Interviewer: What is the target, and where does the binder sit?

Designer: It is a DUF3108 domain-containing protein from Variovorax. The site is mostly strands and loops, mixing hydrophobic patches with charged residues. All structures and binding changes here are computed predictions, not observations.

Interviewer: The target sequence is: MHSNKSFVFKAILGTAVAAAATGSAIAAASSFADCFKLKPGVAYTLSDRSKVRIVKGQFAGKAAIGVVSIDEGVKSVKYFDETGRQRLGSEQYGIAGLGGDASKVVIKEVFAAPFPEVPADAKPGGTFKLTGKGTRTTKDGSEAFDFGKRYQSEHVFVGFENLELKPNYNPRTFENVCHLSSRGTDNSVDSWYAPEYGVIKMQVKTSKGEPLFSYELDGLEER

The starting 64-residue minibinder, our first parent sequence, is: MDLEELIDELIILSYSSPENWDEFVEALSKKLSDFADEPLPEKIKKIFKKQYRKNKASNLKVVK

Co-folded model of the target and the binder:
């Protein structure tokens, strides 16, 4: 099978995968931990018009992988360790198109060891809790915080799923992505993690189950 | 306050933890009224309302 993105497109040279007659599989996970692996160089667009780029770098003196998100000029970066399972921190930038400075970090968060960490070996139906201590720095100073006061801390690994998405209007299947669910007092969050890509779909609902916010991968760059 | 400082404060506000939408919108409006007699573009309001919703929904819980 080959990609429908296609068109006059030179054949996507997936590896010479023997299952060519089936739909092209993207980012198939072989384990739970695989879903969190991040590949520098990956870039895509989400249906809320935000753009994502995964980069290799450093954060707080450690090797890190940054997930850069730009939404109408609003840039943020989430930093992870090389496994993609430990959250190291984040940066929120100024907005040049509104008179700010896009090179300036306006908010910086740095977690201390032990970092918030997704376990390597969760099983479908399993639960886990992310915990950790962070420091948030702005122009007004630095404040300590607990991970669970700022971020979704309790998660269920619902299981592996196949997602058919339509990047650039072309159907593509992300096979065996990890579906995570987090339930808060005010809302619930469902997230789908694909190996190498990070979160490719998210749905947020009120406590009554009404849609509040969602996005999904909507554009892939051709190589 | 100049525009860069206002934008930075709006970034911080949208990332901070007003408990609900109405409280956020009131705080946003107050900061914009203090930016003098010039109305801010509706684009600025739209961007920061979206950012608050994303931050509250995805990454940021209301702090008590």
């Amino acid at each position: 099978m080959h990609s429908n993105k296609s068109f006059v497109f030179k054949a996507i040279l997936g590896t010479a995968v023997a299952a060519a007659a089936t739909g092209s599989a993207i980012a198939a996970a072989s384990s739970f931990a695989d879903c969190f692996k991040l590949k520098p160089g990956v870039a895509y667009t989400l249906s809320d018009r935000s753009k994502v780029r995964i980069v290799k770098g450093q954060f707080a003196g450690k090797a890190a992988i940054g997930v850069v998100s730009i939404d109408e000029g609003v840039k943020s970066v989430k930093y992870f360790d090389e496994t993609g399972r430990q959250r190291l921190g984040s940066e929120q930038y100024g907005i040049a198109g509104l008179g700010g400075d896009a090179s300036k970090v306006v908010i910086k968060e740095v977690f201390a060891a032990p970092f918030p960490e997704v376990p390597a070996d969760a099983k479908p139906g399993g639960t886990f809790k992310l915990t950790g201590k962070g420091t948030r720095t702005t122009k007004d100073g630095s404040e300590a915080f607990d991970f669970g006061k700022r971020y979704q801390s309790e998660h269920v690994f619902v299981g592996f799923e196949n997602l058919e998405l339509k990047p650039n209007y072309n159907p593509r299947t992300f096979e065996n992505v990890c579906h995570l669910s987090s339930r808060g007092t005010d809302n619930s969050v469902d997230s789908w993690y694909a190996p190498e890509y990070g979160v490719i779909k998210m749905q947020v609902k009120t406590s009554k189950g009404e849609p509040l916010f969602s996005y999904e991968l909507d554009g892939l760059e051709e190589r | 306050m100049d525009l860069e400082e206002l934008i930075d404060e709006l970034i911080i506000l949208s990332y901070s933890s007003p408990e609900n939408w109405d409280e956020f919108v009131e705080a946003l409006s107050k900061k914009l009224s203090d930016f003098a007699d010039e109305p801010l573009p509706e684009k600025i309001k739209k961007i920061f309302k979206k950012q608050y919703r994303k931050n509250k929904a995805s990454n940021l819980k209301v702090v008590k």

Binder Asp8 forms a salt bridge with target Lys104 and touches Val106, while binder Phe48 rests on target Ile95. What are aspartate 8 to isoleucine and phenylalanine 48 to serine likely to do together?

Designer: Greatly diminish predicted binding, so the parent stays. The mutant cannot be placed reliably. Losing either the charge pair or the aromatic packing could be responsible.

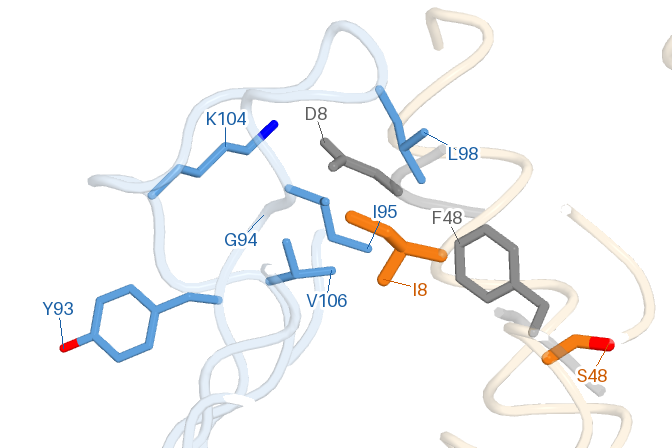
Aspartate 8 to isoleucine and phenylalanine 48 to serine, overlaid on the parent pose, with old side chains gray, new ones orange and target residues, including Ile95 and Lys104, blue. Only one of the repeated predictions is pictured each time, with dashes for its possible hydrogen bonds; the description keeps to bonds found in a majority of the models.

Interviewer: Binder Leu40, in a loop, has no stable target contact. Does leucine 40 to glutamine sacrifice binding strength?

Designer: No, predicted strength improves, and the swap is kept. Gln40 only grazes target Gly97, and binder Ile11 loses target Gln92, so contacts don't explain the gain.

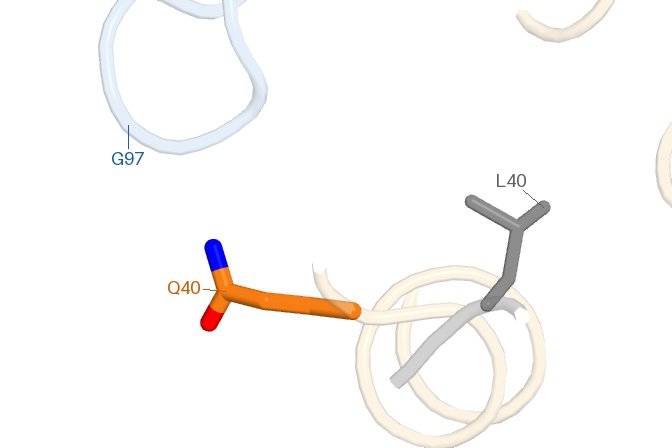
Leucine 40 to glutamine, beside target Gly97.

Interviewer: In the binder, first-helix Glu9 pairs with target Lys139, and tail residue Val62 has no steady partner. Does glutamate 9 to phenylalanine with valine 62 to phenylalanine outperform the parent?

Designer: No, it is predicted to underperform and is dropped. Neither ring finds a lasting contact, and the lost salt bridge may be the cost.

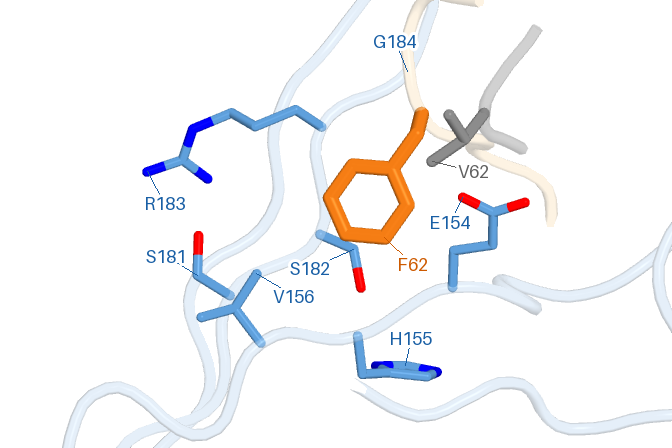
Valine 62 to phenylalanine, near target His155 and Ser182.

Interviewer: Binder Glu4 touches target Gly100 and pairs with Lys104, but lies near the like-charged Asp101. Tell me if glutamate 4 to alanine compromises binding.

Designer: No, modelled binding is intact, though the parent stays. Alanine just brushes target Gly99 and Gly100. Removing both an attraction and a repulsion may cancel out.

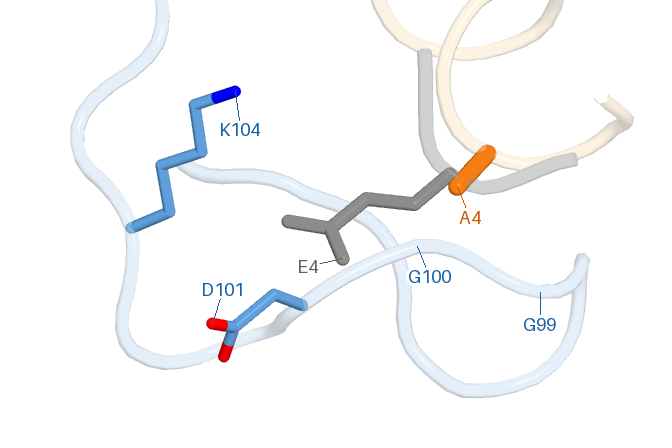
Glutamate 4 to alanine, near target Asp101 and Lys104.

Interviewer: Binder Ser16, in the first helix, grazes target Arg136, and the binder's terminal Lys64 holds nothing steadily. Is serine 16 to threonine with lysine 64 to phenylalanine favourable?

Designer: Yes, favourable in the prediction, and both carry forward. The pose shifts, and Phe64 settles against target Phe80, Arg87, Leu130 and Tyr193, while Thr16 still grazes Arg136. That largely hydrophobic patch plausibly prefers an uncharged side chain, but neither swap is isolated.

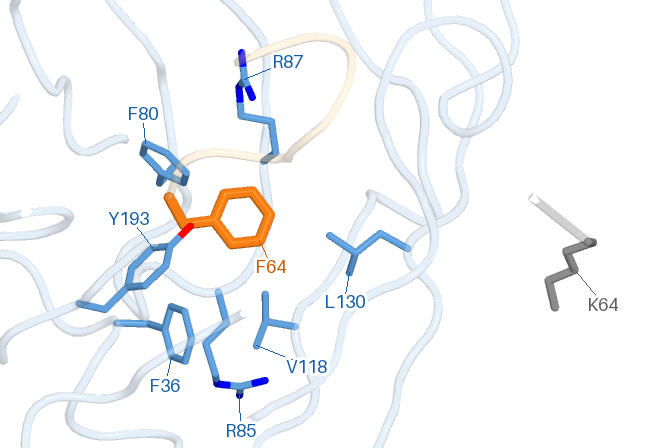
Lysine 64 to phenylalanine in the new pose, near target Phe80, Leu130 and Tyr193.

Interviewer: In the binder's third helix, Asn59 hydrogen-bonds to target Arg150 and Gln152, and Leu60 meets target Asn187 and Val189. What should asparagine 59 to leucine with leucine 60 to isoleucine do?

Designer: Likely diminish binding sharply, so both are discarded. No dependable pose emerges. Removing a polar side chain while reshaping its neighbour may be too much for this parent.

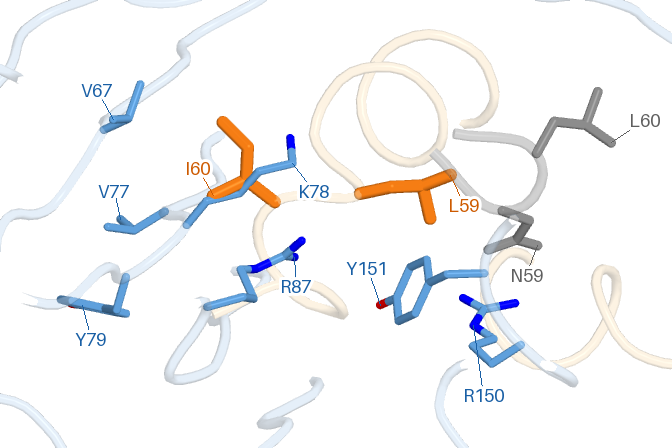
Asparagine 59 to leucine and leucine 60 to isoleucine, overlaid on the parent pose near target Arg150 and Tyr151.

Interviewer: Binder Phe64 occupies the patch around target Phe80. Does phenylalanine 64 to alanine sacrifice strength?

Designer: No, computed strength is preserved, though Phe64 stays. Alanine skims target Lys78 and Tyr215, and binder Asn59 gains target Tyr151. The ring itself seems dispensable.

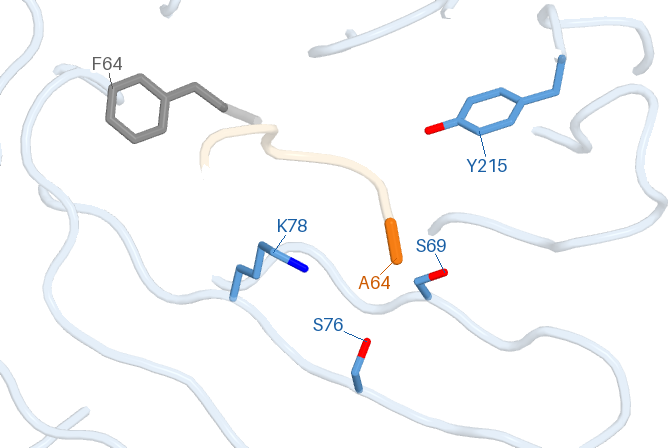
Phenylalanine 64 to alanine in the new pose, near target Lys78 and Tyr215.

Interviewer: Binder Glu9 still pairs with target Lys139, and Phe64 keeps its patch. Does glutamate 9 to leucine with phenylalanine 64 to valine beat the parent sequence?

Designer: No, it is predicted to fall far short, with no trustworthy pose, and is dropped. Since alanine is tolerated at 64, suspicion falls on the lost salt bridge, without proof.

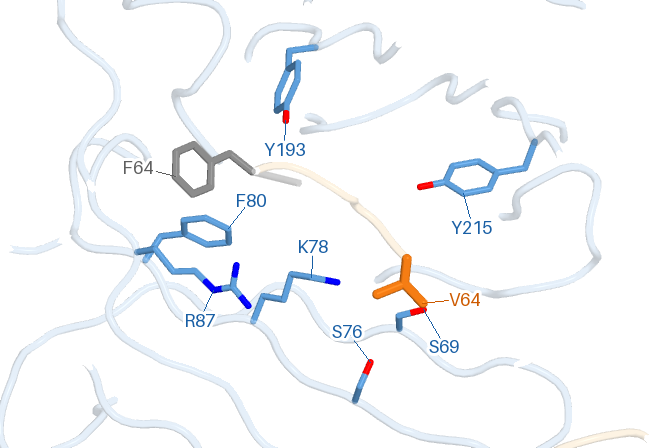
Phenylalanine 64 to valine, overlaid on the parent pose near target Phe80 and Tyr193.

Interviewer: Binder Ile12 lies against target Val106, Ile107, Thr138 and Lys139, and binder Val63 against target Val199. Is isoleucine 12 to valine with valine 63 to alanine favourable?

Designer: Neutral, as modelled, and not kept. Val12 retains target Ile107 and Thr138, while Ala63 finds target Phe147. Binder Gln51 loses its hydrogen bond to target Asp71. Repacking may offset the losses.

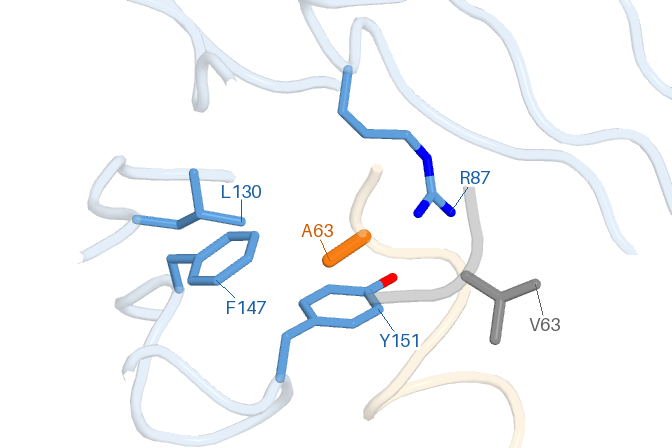
Valine 63 to alanine in the new pose, near target Phe147.

Interviewer: Binder Val62 now touches target His155. What is valine 62 to glycine likely to do?

Designer: Likely nothing to predicted binding, so the parent stands. The glycine backbone hydrogen-bonds to target Arg87, perhaps compensating for lost packing.

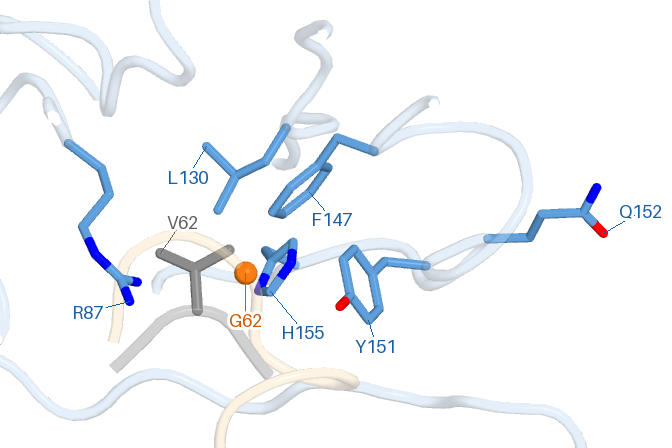
Valine 62 to glycine, near target Arg87 and His155.

Interviewer: Binder Gln51, in the third helix, hydrogen-bonds to target Asp71 and touches Val74. Tell me if glutamine 51 to glutamate compromises binding.

Designer: Yes, severely in the prediction, so Gln51 stays. The mutant has no reliable placement. Replacing a hydrogen-bond donor with a negative charge probably repels Asp71.

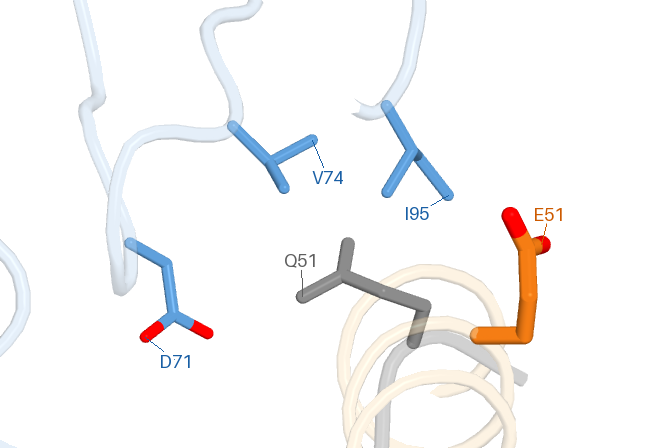
Glutamine 51 to glutamate, near target Asp71 and Val74.

Interviewer: Binder Ile47, in the third helix, contacts target Leu98, and binder Lys61 skims several target residues, including Val189 and Tyr193. Does isoleucine 47 to leucine with lysine 61 to alanine sacrifice strength?

Designer: No, expected strength improves, and both are kept. Leu47 lies against target Glu72 and Val74, Ala61 makes only light contacts, and binder Asn59 gains a hydrogen bond to target Arg87. Shedding a long, charged side chain may help the tail settle, though either swap could matter.

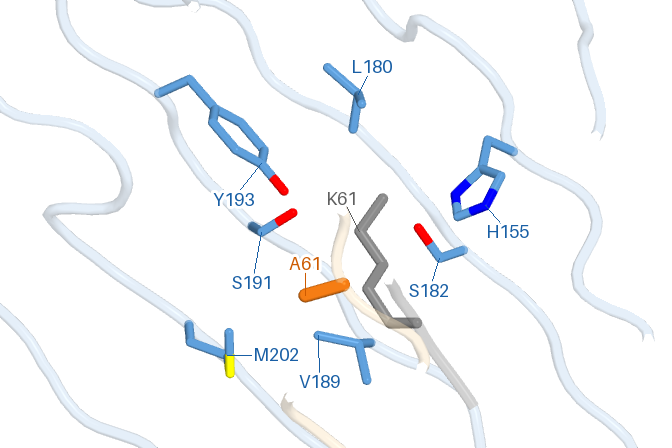
Lysine 61 to alanine, near target Val189, Tyr193 and Met202.

Interviewer: Binder Lys50 pairs with target Asp71 and Glu72. Binder Lys54 pairs with target Asp48 and Asp71 and touches Phe213. Does lysine 50 to arginine with lysine 54 to arginine outperform the parent?

Designer: No, they are predicted to perform alike, and the lysines stay. The arginines keep those bridges, and Arg50 adds target Asp48. Either positive side chain seems to suit this acidic cluster.

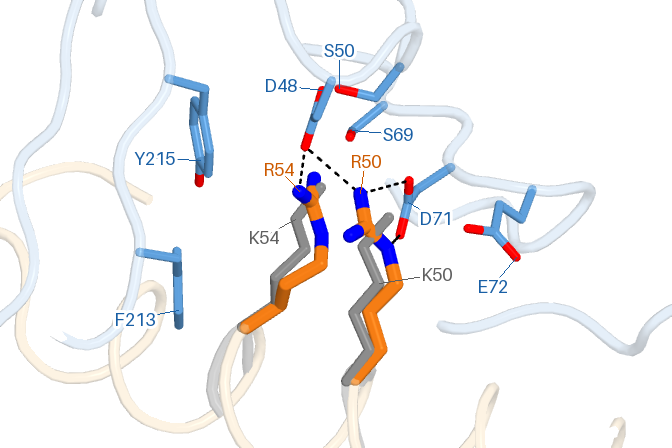
Lysine 50 to arginine and lysine 54 to arginine, near target Asp48, Asp71 and Glu72.

Interviewer: Binder Leu60 now packs broadly, including on target Ser153, Ser182 and Val189, and binder Val63 meets target Phe36, Phe80 and Tyr193. Is leucine 60 to isoleucine with valine 63 to phenylalanine favourable?

Designer: Neither favourable nor harmful, as computed, so the parent remains. Ile60 packs more narrowly, and Phe63 keeps the same partners without the backbone hydrogen bond to Tyr193. Extra bulk apparently adds little.

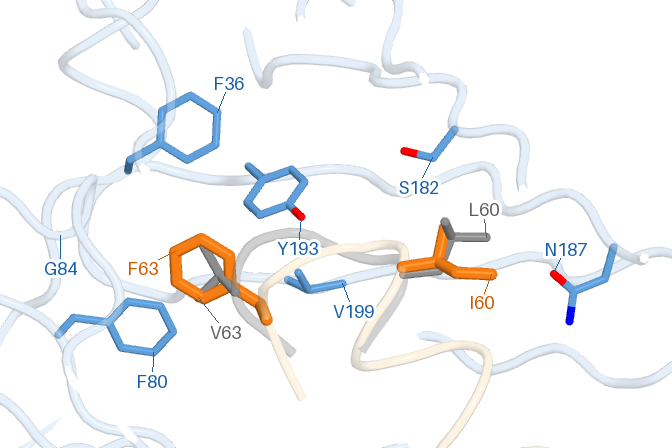
Leucine 60 to isoleucine and valine 63 to phenylalanine, near target Phe36, Phe80 and Ser182.

Interviewer: Given that broad packing, what should leucine 60 to isoleucine do alone?

Designer: Likely nothing to modelled binding, and leucine stays. Isoleucine retains target Ser182, Gly184 and Val189, which seems sufficient.

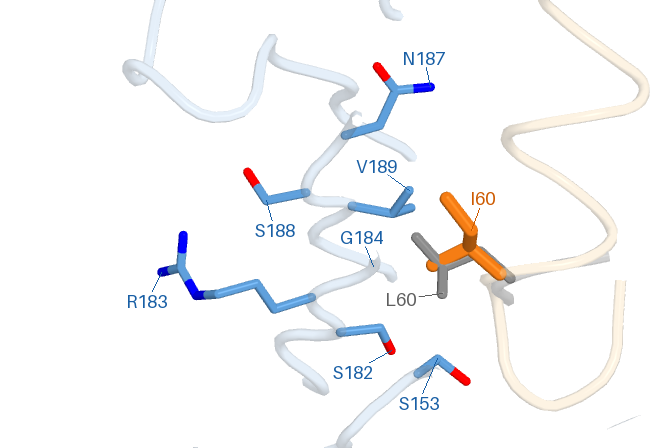
Leucine 60 to isoleucine, near target Ser182, Gly184 and Val189.

Interviewer: Binder Pro18 sits in a loop without a steady target contact. Does proline 18 to alanine sacrifice strength?

Designer: No, predicted strength is preserved, and proline stays. Alanine finds no partner either, probably explaining the indifference.

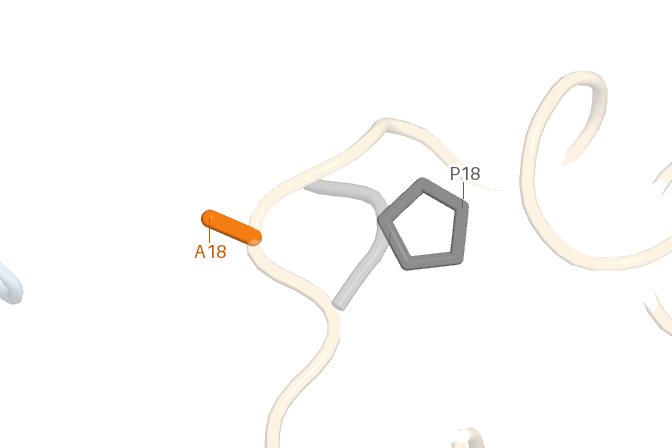
Proline 18 to alanine in the new pose, with no target residue close enough to show.

Interviewer: Binder Asn59 now hydrogen-bonds to target Arg87 and Tyr151. Does asparagine 59 to leucine alone outperform the parent sequence?

Designer: No, their predicted binding is alike, and asparagine stays. Leucine leans on target Arg150 and Tyr151 and bonds through its backbone to Gln152, possibly compensating. The earlier setback at 59 and 60 may therefore reflect the combination or the older parent.

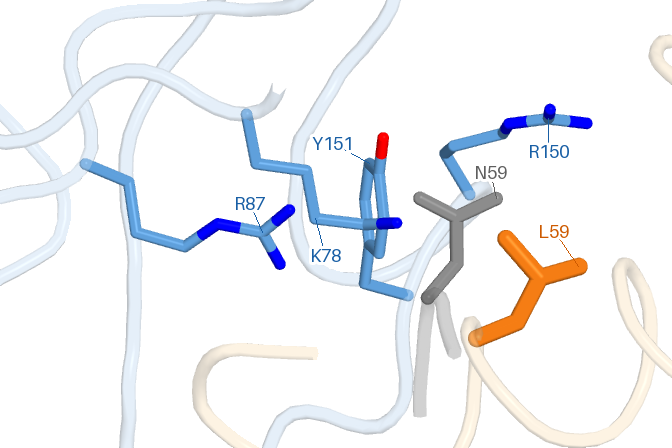
Asparagine 59 to leucine, near target Arg87, Arg150 and Tyr151.

Interviewer: Which design is best overall?

Designer: The one carrying Thr16, Gln40, Leu47, Ala61 and Phe64, predicted to bind far better than the start: MDLEELIDELIILSYTSPENWDEFVEALSKKLSDFADEPQPEKIKKLFKKQYRKNKASNLAVVF

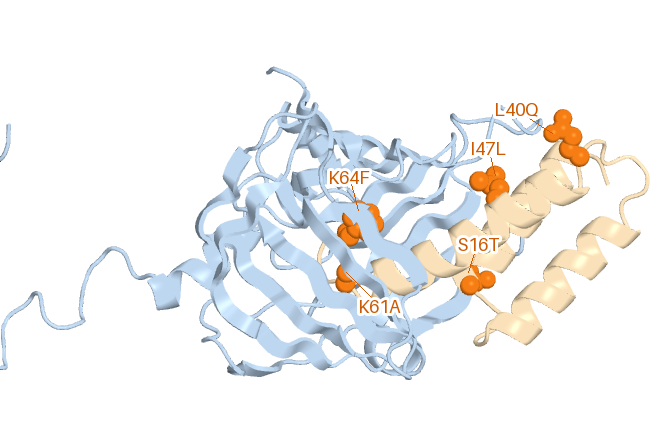
The final complex, with the target pale blue, the binder pale orange and side chains changed from the start as orange spheres.

Interviewer: What does this target want from a binder?

Designer: The predictions favour hydrophobic packing bordered by matched charges. In the binder's first helix, Ile7, Ile11, Ile12 and Tyr15 cover the surface around target Ile95 and Ile107, while Asp8 and Glu9 meet target lysines. In its third helix, Leu47 and Phe48 supply packing, and neutral Gln51 with positive side chains at 50 and 54 faces the target's acidic cluster. Binder positions 60 to 64 favour uncharged, generally hydrophobic residues, with some latitude in size.

Avoid a negative charge at 51. Be wary of removing Asp8, Glu9 or Phe48, changing 59 and 60 together, or returning lysines to the tail, though those warnings all rest on paired swaps.